Student: The target is an HPr family phosphocarrier protein from a Planctomycetota bacterium: MEVERTVTVSNKYGLHARASTVLVKTATQYESDVRLGREGGDDFVDAKSILGIMSMGAECGANLCLKAEGADATDALDAISDLFKRKFDEE

The starting antibody Fv, with heavy (HC) and light (LC) chains each numbered sequentially, is: VH: QVQLVQSGAELKKPGSSVKVSCKASGYTLKFSIINWVKQAPGQGLEWIGRIDFRNGETHYNQDFKDKATLTVDKSTNTAYMELSSLRSEDTAVYYCARLDKLALADWGQGTLVTVSS VL: DIQMTQSPSTLSASVGDRVTITCKASENIYILLSWYQQKPGKAPKLLIYGADDLQTGVPSRFSGSGSGTDFTLTISSLQPDDFATYYCGQINLKGMTFGQGTKVEVK

All structures and binding effects here are computed predictions, not measurements.

Does the binder attach better after HC Leu102→Trp?

Tutor: No, it is predicted to attach less well. In CDR-H3, Leu102 rests against the target's Thr21, Val24 and Ile50, a largely nonpolar patch on its helices. With tryptophan, no reliable binding arrangement emerges, perhaps because the double ring is too bulky.

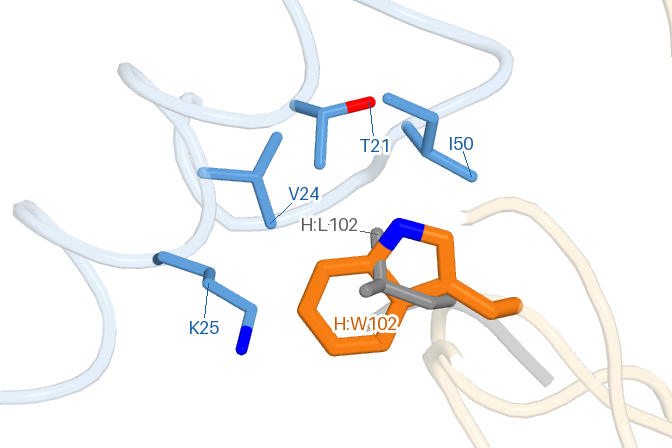
HC Leu102→Trp, with the old side chain gray, the new one orange, and target Thr21, Val24, Lys25 and Ile50 blue. In every panel, a dashed line is a polar contact in that particular model; the text goes by what most predictions agree on, which may be fewer bonds.

Student: What happens to affinity with HC Leu102→Phe?

Tutor: Predicted affinity holds steady. Phenylalanine keeps leucine's contacts and also reaches target Lys25. A single ring apparently fits but offers no clear advantage, so leucine stays.

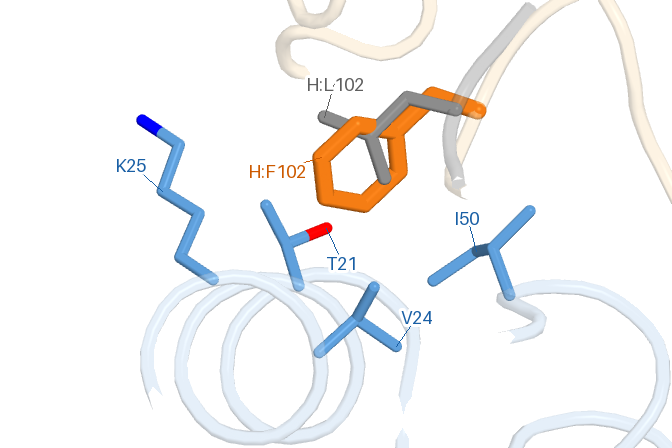
HC Leu102→Phe beside target Thr21, Val24, Lys25 and Ile50.

Student: Up, down or flat: binding after HC Leu102→Val?

Tutor: Far down, in the prediction, and the complex becomes uncertain. Valine is hydrophobic too, but it is shorter and branches near the backbone, so it may not reach the patch that leucine covers.

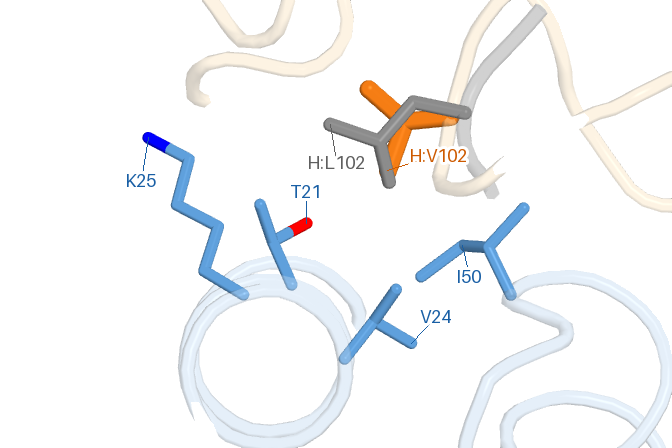
HC Leu102→Val with target Thr21, Val24, Lys25 and Ile50.

Student: After HC Arg54→Gln, how well does the antibody bind?

Tutor: Probably less well, as modelled. This CDR-H2 arginine forms a salt bridge with Asp43 in a target loop. With neutral glutamine the binder cannot be placed reliably, suggesting that the charge pair helps anchor it.

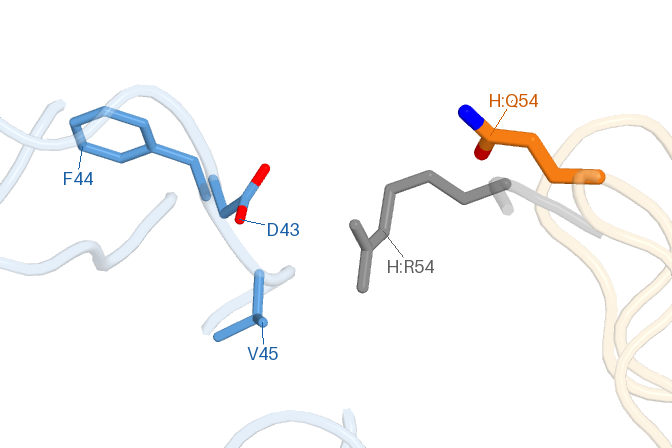
HC Arg54→Gln near target Asp43, Phe44 and Val45.

Student: Does LC Leu32→Asn improve attachment?

Tutor: No, weaker attachment is expected. Leu32 in CDR-L1 lies against target Ile50 and Met54. A polar amide is probably a poor partner for those greasy side chains, though the new geometry is too uncertain to tell.

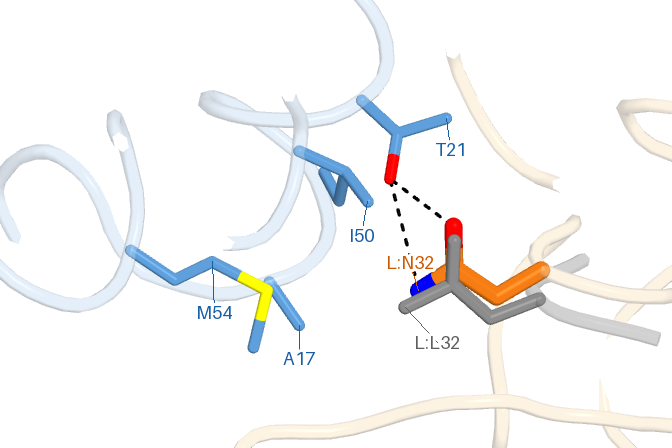
LC Leu32→Asn with target Ala17, Thr21, Ile50 and Met54.

Student: How does affinity respond to HC Leu102→Ala?

Tutor: Computed affinity falls sharply, and no dependable binding mode appears. A lone methyl group presumably leaves much of target Thr21, Val24 and Ile50 uncovered.

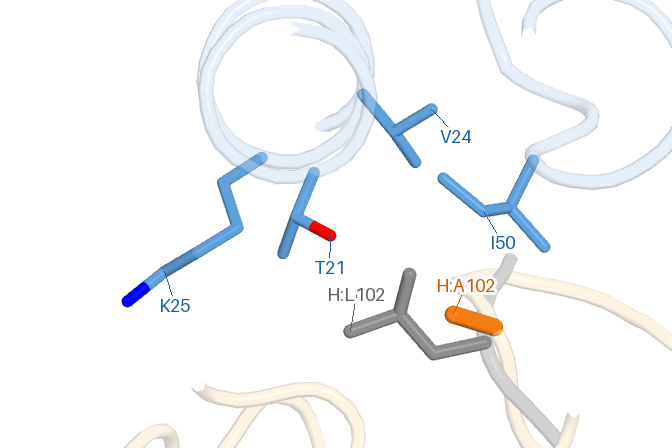
HC Leu102→Ala beside target Thr21, Val24, Lys25 and Ile50.

Student: Is binding up, down or flat after LC Ile31→Ala?

Tutor: Flat, by prediction. Isoleucine in CDR-L1 leans on target Thr21, whereas alanine only grazes Thr21 and Lys25. Meanwhile, LC Leu32 meets Thr21, HC Leu102 meets Lys25, and the backbone of LC Gly50 hydrogen-bonds to Lys25. These gains may offset the loss. The starting design remains the running best.

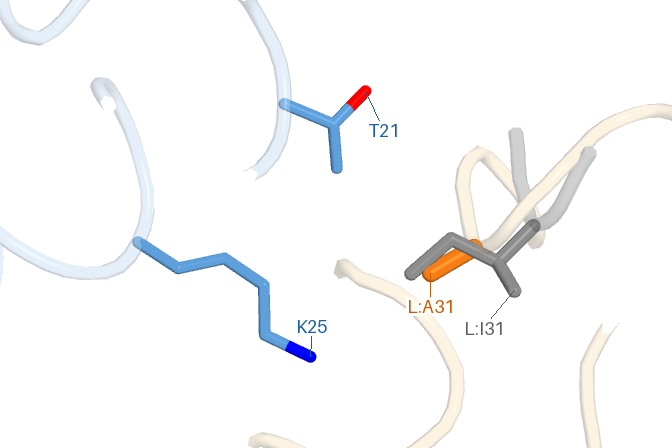
LC Ile31→Ala near target Thr21 and Lys25.

Student: How well does it bind with HC Leu99→Tyr?

Tutor: Much less well, the prediction suggests. Leu99 in CDR-H3 sits against target Leu51. Tyrosine leaves the binder's placement unresolved, possibly because there is no room for its ring.

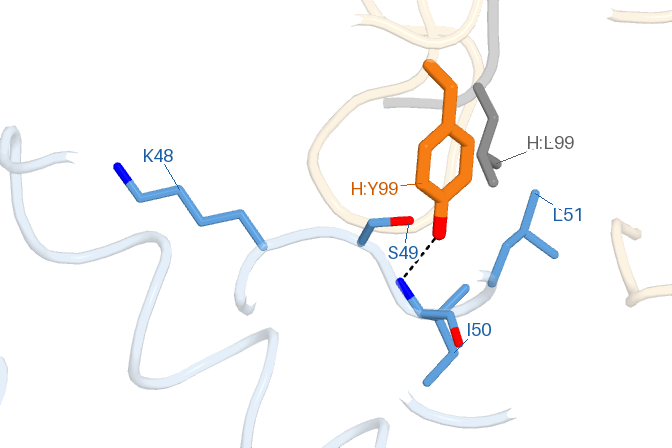
HC Leu99→Tyr with target Lys48, Ser49, Ile50 and Leu51.

Student: Does it attach better after LC Asp52→Leu?

Tutor: Yes, it is predicted to. The CDR-L2 aspartate only brushes target Lys25, and leucine makes no lasting contact with the target. LC Leu32 also loses its contact with target Ile50, so the contacts do not explain the gain. This substitution enters the running best.

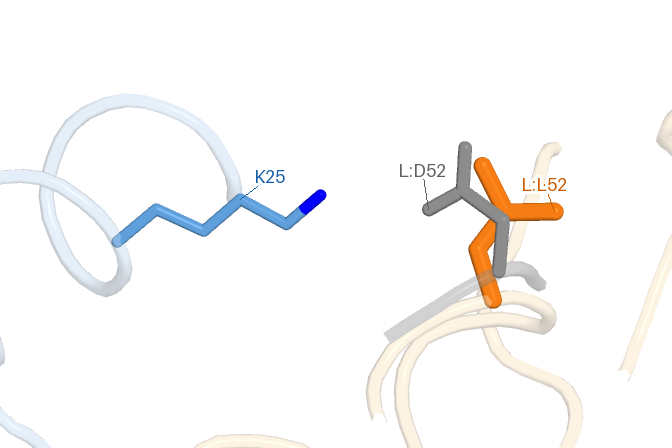
LC Asp52→Leu near target Lys25.

Student: What does HC Asp100→Tyr do to affinity?

Tutor: Modelled affinity rises. In CDR-H3, aspartate hardly reaches target Lys48, while tyrosine settles against it, plausibly using its ring to cover lysine's hydrocarbon stem. Elsewhere, LC Tyr30 gains target Ala17 and LC Ile31 loses target Thr21. This step is carried forward too.

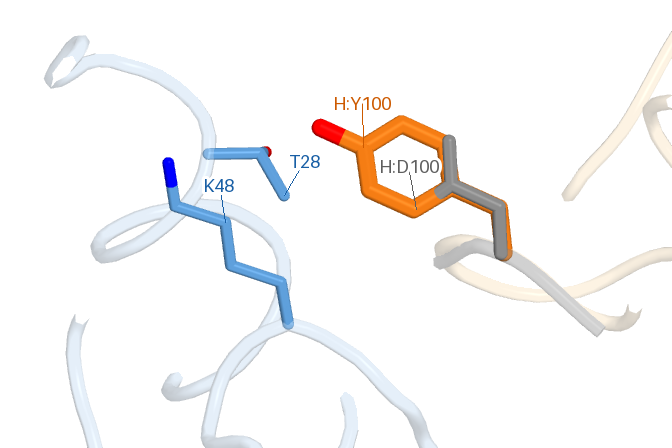
HC Asp100→Tyr beside target Thr28 and Lys48.

Student: Up, down or flat with LC Tyr30→Asn?

Tutor: Down, as computed. This CDR-L1 tyrosine spans target Ala17, Arg18 and Thr21, whereas asparagine holds no stable contact. The small amide seems unable to replace a broad ring along this helix.

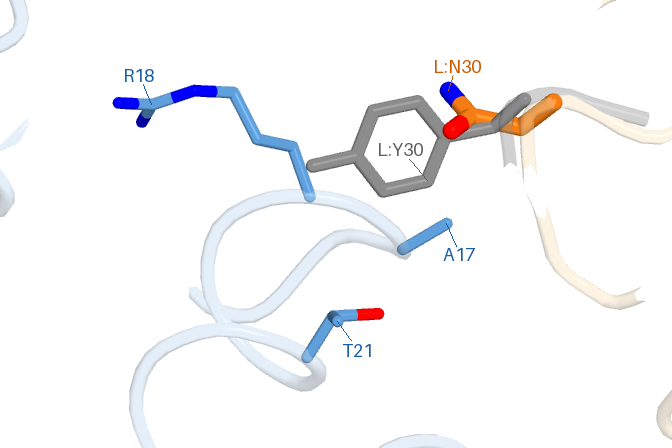
LC Tyr30→Asn with target Ala17, Arg18 and Thr21.

Student: After HC Leu102→Pro, how well does it bind?

Tutor: It is expected to bind far less well, and there is no trustworthy model of the complex. Proline lacks leucine's reach toward target Thr21, Val24 and Ile50, and its constrained backbone may also distort CDR-H3.

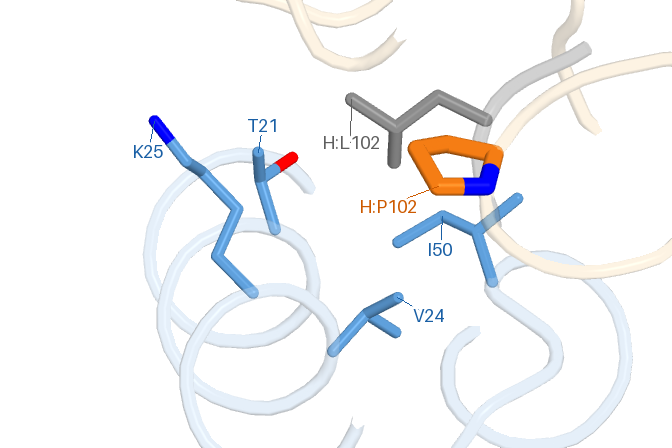
HC Leu102→Pro near target Thr21, Val24, Lys25 and Ile50.

Student: Is attachment better with LC Leu93→Arg?

Tutor: No, predicted attachment weakens. Leucine in CDR-L3 touches target Met54 and Ser55. Arginine keeps only Met54, which LC Leu32 now also contacts. A compact nonpolar side chain seems to suit this spot better than a long charged one.

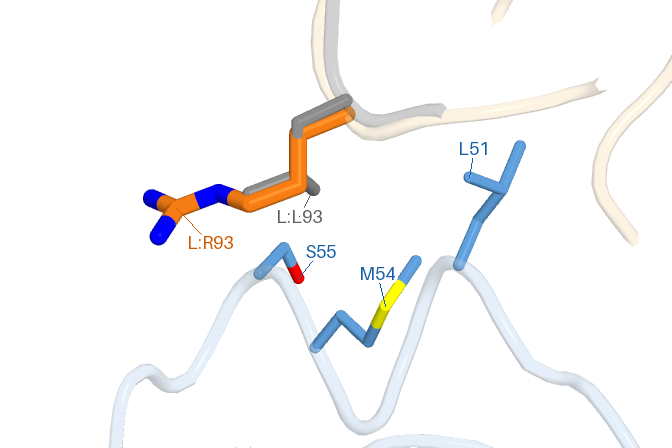
LC Leu93→Arg beside target Leu51, Met54 and Ser55.

Student: What happens to affinity after HC Tyr100→Phe?

Tutor: It holds steady in the prediction. Both rings lie against target Lys48, which suggests that the hydroxyl contributes little. The running best keeps tyrosine.

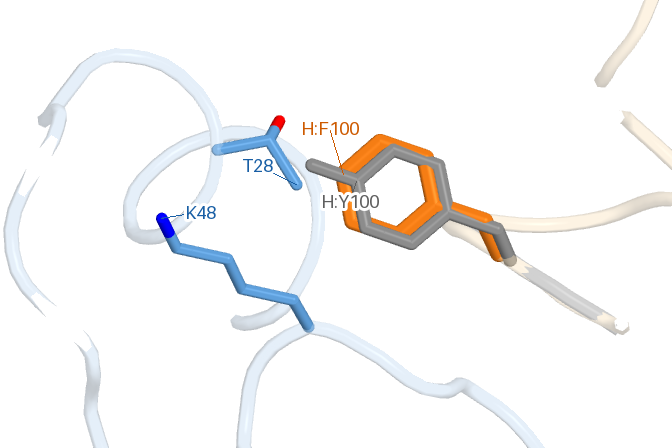
HC Tyr100→Phe with target Thr28 and Lys48.

Student: Does binding go up, go down or stay flat with HC Leu99→Asn?

Tutor: Predicted binding goes far up. In the running best, leucine simply rests on target Ile50 and Leu51. Asparagine still touches Leu51, but also hydrogen-bonds to target Ser49 and the backbone of Ile50 and Leu51. Nearby, HC Leu102 gains target Lys25, LC Ile31 regains target Thr21, and LC Ile91 gains target Ile50.

A site lined with hydrophobic side chains can still expose polar backbone. A small amide probably satisfies those groups where leucine cannot and tyrosine is too large. Asn99 joins the running best.

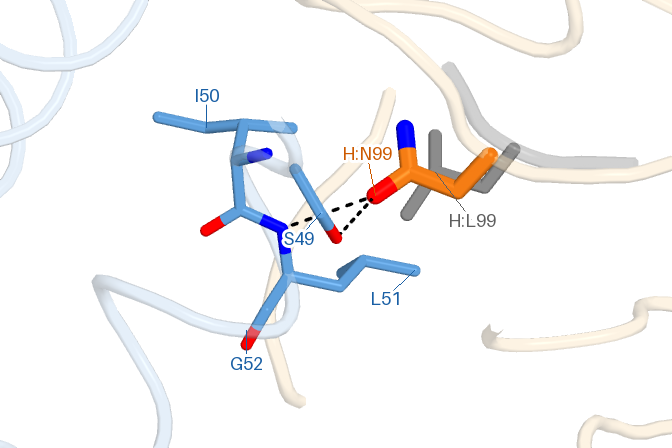
HC Leu99→Asn near target Ser49, Ile50, Leu51 and Gly52.

Student: How well does it bind after HC Leu102→Asp?

Tutor: Far less well, as modelled. The binder shifts, and aspartate leaves target Thr21, Val24 and Lys25. It sits against target Ser49 and Ile50, hydrogen-bonding to Ser49 and the backbone of Ile50 and Leu51.

LC Ile31 and Leu32 pick up Ile50, and LC Leu93 picks up Leu51. However, HC Asn99 loses its bond to Ser49, and HC Ile33 and Arg50 lose Leu51. The new bonds apparently cannot repay the lost packing and the likely cost of burying a charge.

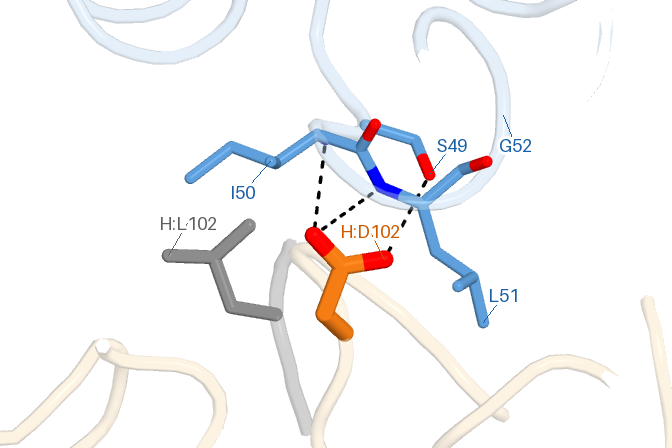
HC Leu102→Asp, with the old binder overlaid on the new pose, beside target Ser49, Ile50, Leu51 and Gly52.

Student: Does HC Phe31→Tyr make it attach better?

Tutor: No, predicted attachment is about as before. Phenylalanine in CDR-H1 contacts target Arg35, and tyrosine adds target Phe44. The extra contact brings no evident benefit, so phenylalanine stays.

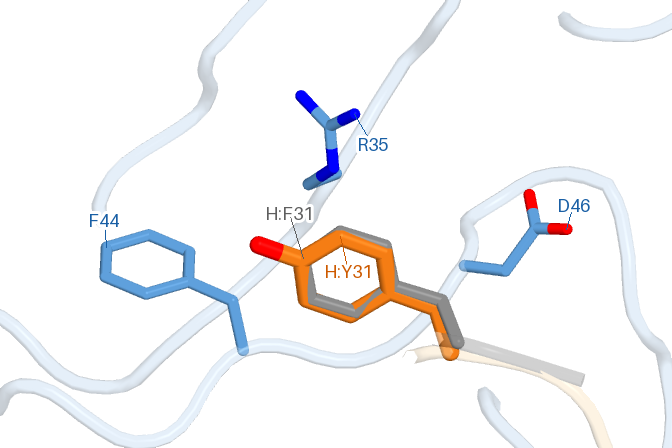
HC Phe31→Tyr with target Arg35, Phe44 and Asp46.

Student: Which design is best overall?

Tutor: The one carrying HC Leu99→Asn/HC Asp100→Tyr/LC Asp52→Leu. It is predicted to bind far better than the start, with a confidently modelled interface. Its sequence is: VH: QVQLVQSGAELKKPGSSVKVSCKASGYTLKFSIINWVKQAPGQGLEWIGRIDFRNGETHYNQDFKDKATLTVDKSTNTAYMELSSLRSEDTAVYYCARNYKLALADWGQGTLVTVSS VL: DIQMTQSPSTLSASVGDRVTITCKASENIYILLSWYQQKPGKAPKLLIYGALDLQTGVPSRFSGSGSGTDFTLTISSLQPDDFATYYCGQINLKGMTFGQGTKVEVK

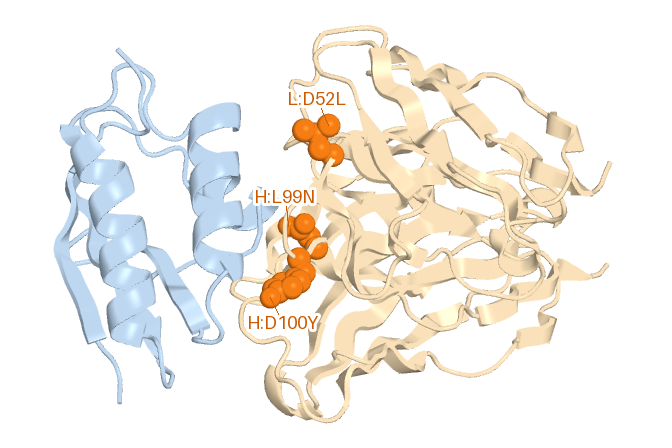
The whole final complex, with the target pale blue, the binder pale orange, and side chains that differ from the start as orange spheres.

Student: What does this target want from a binder?

Tutor: The predictions favor a CDR-H3 that combines hydrogen bonding with well-sized packing. That means asparagine at HC 99 for target Ser49 and the neighboring backbone, an aromatic ring at HC 100 for target Lys48, and leucine or phenylalanine at HC 102 for target Thr21, Val24 and Ile50. Around that core, they favor arginine at HC 54 for target Asp43, tyrosine at LC 30, and leucines at LC 32, 52 and 93, though the benefit at LC 52 is unexplained.

Other contacts persist but are untested by substitution. HC Lys101 pairs backbone to backbone with target Lys48 and Ile50, LC Asp53 forms a salt bridge with target Lys25, and HC Ile33, HC Arg50 and LC Ile91 gather around target Leu51.

The predictions argue most strongly against tyrosine at HC 99 and small residues, proline or aspartate at HC 102. They also disfavor tryptophan at HC 102, glutamine at HC 54, asparagine at LC 30 or 32, and arginine at LC 93.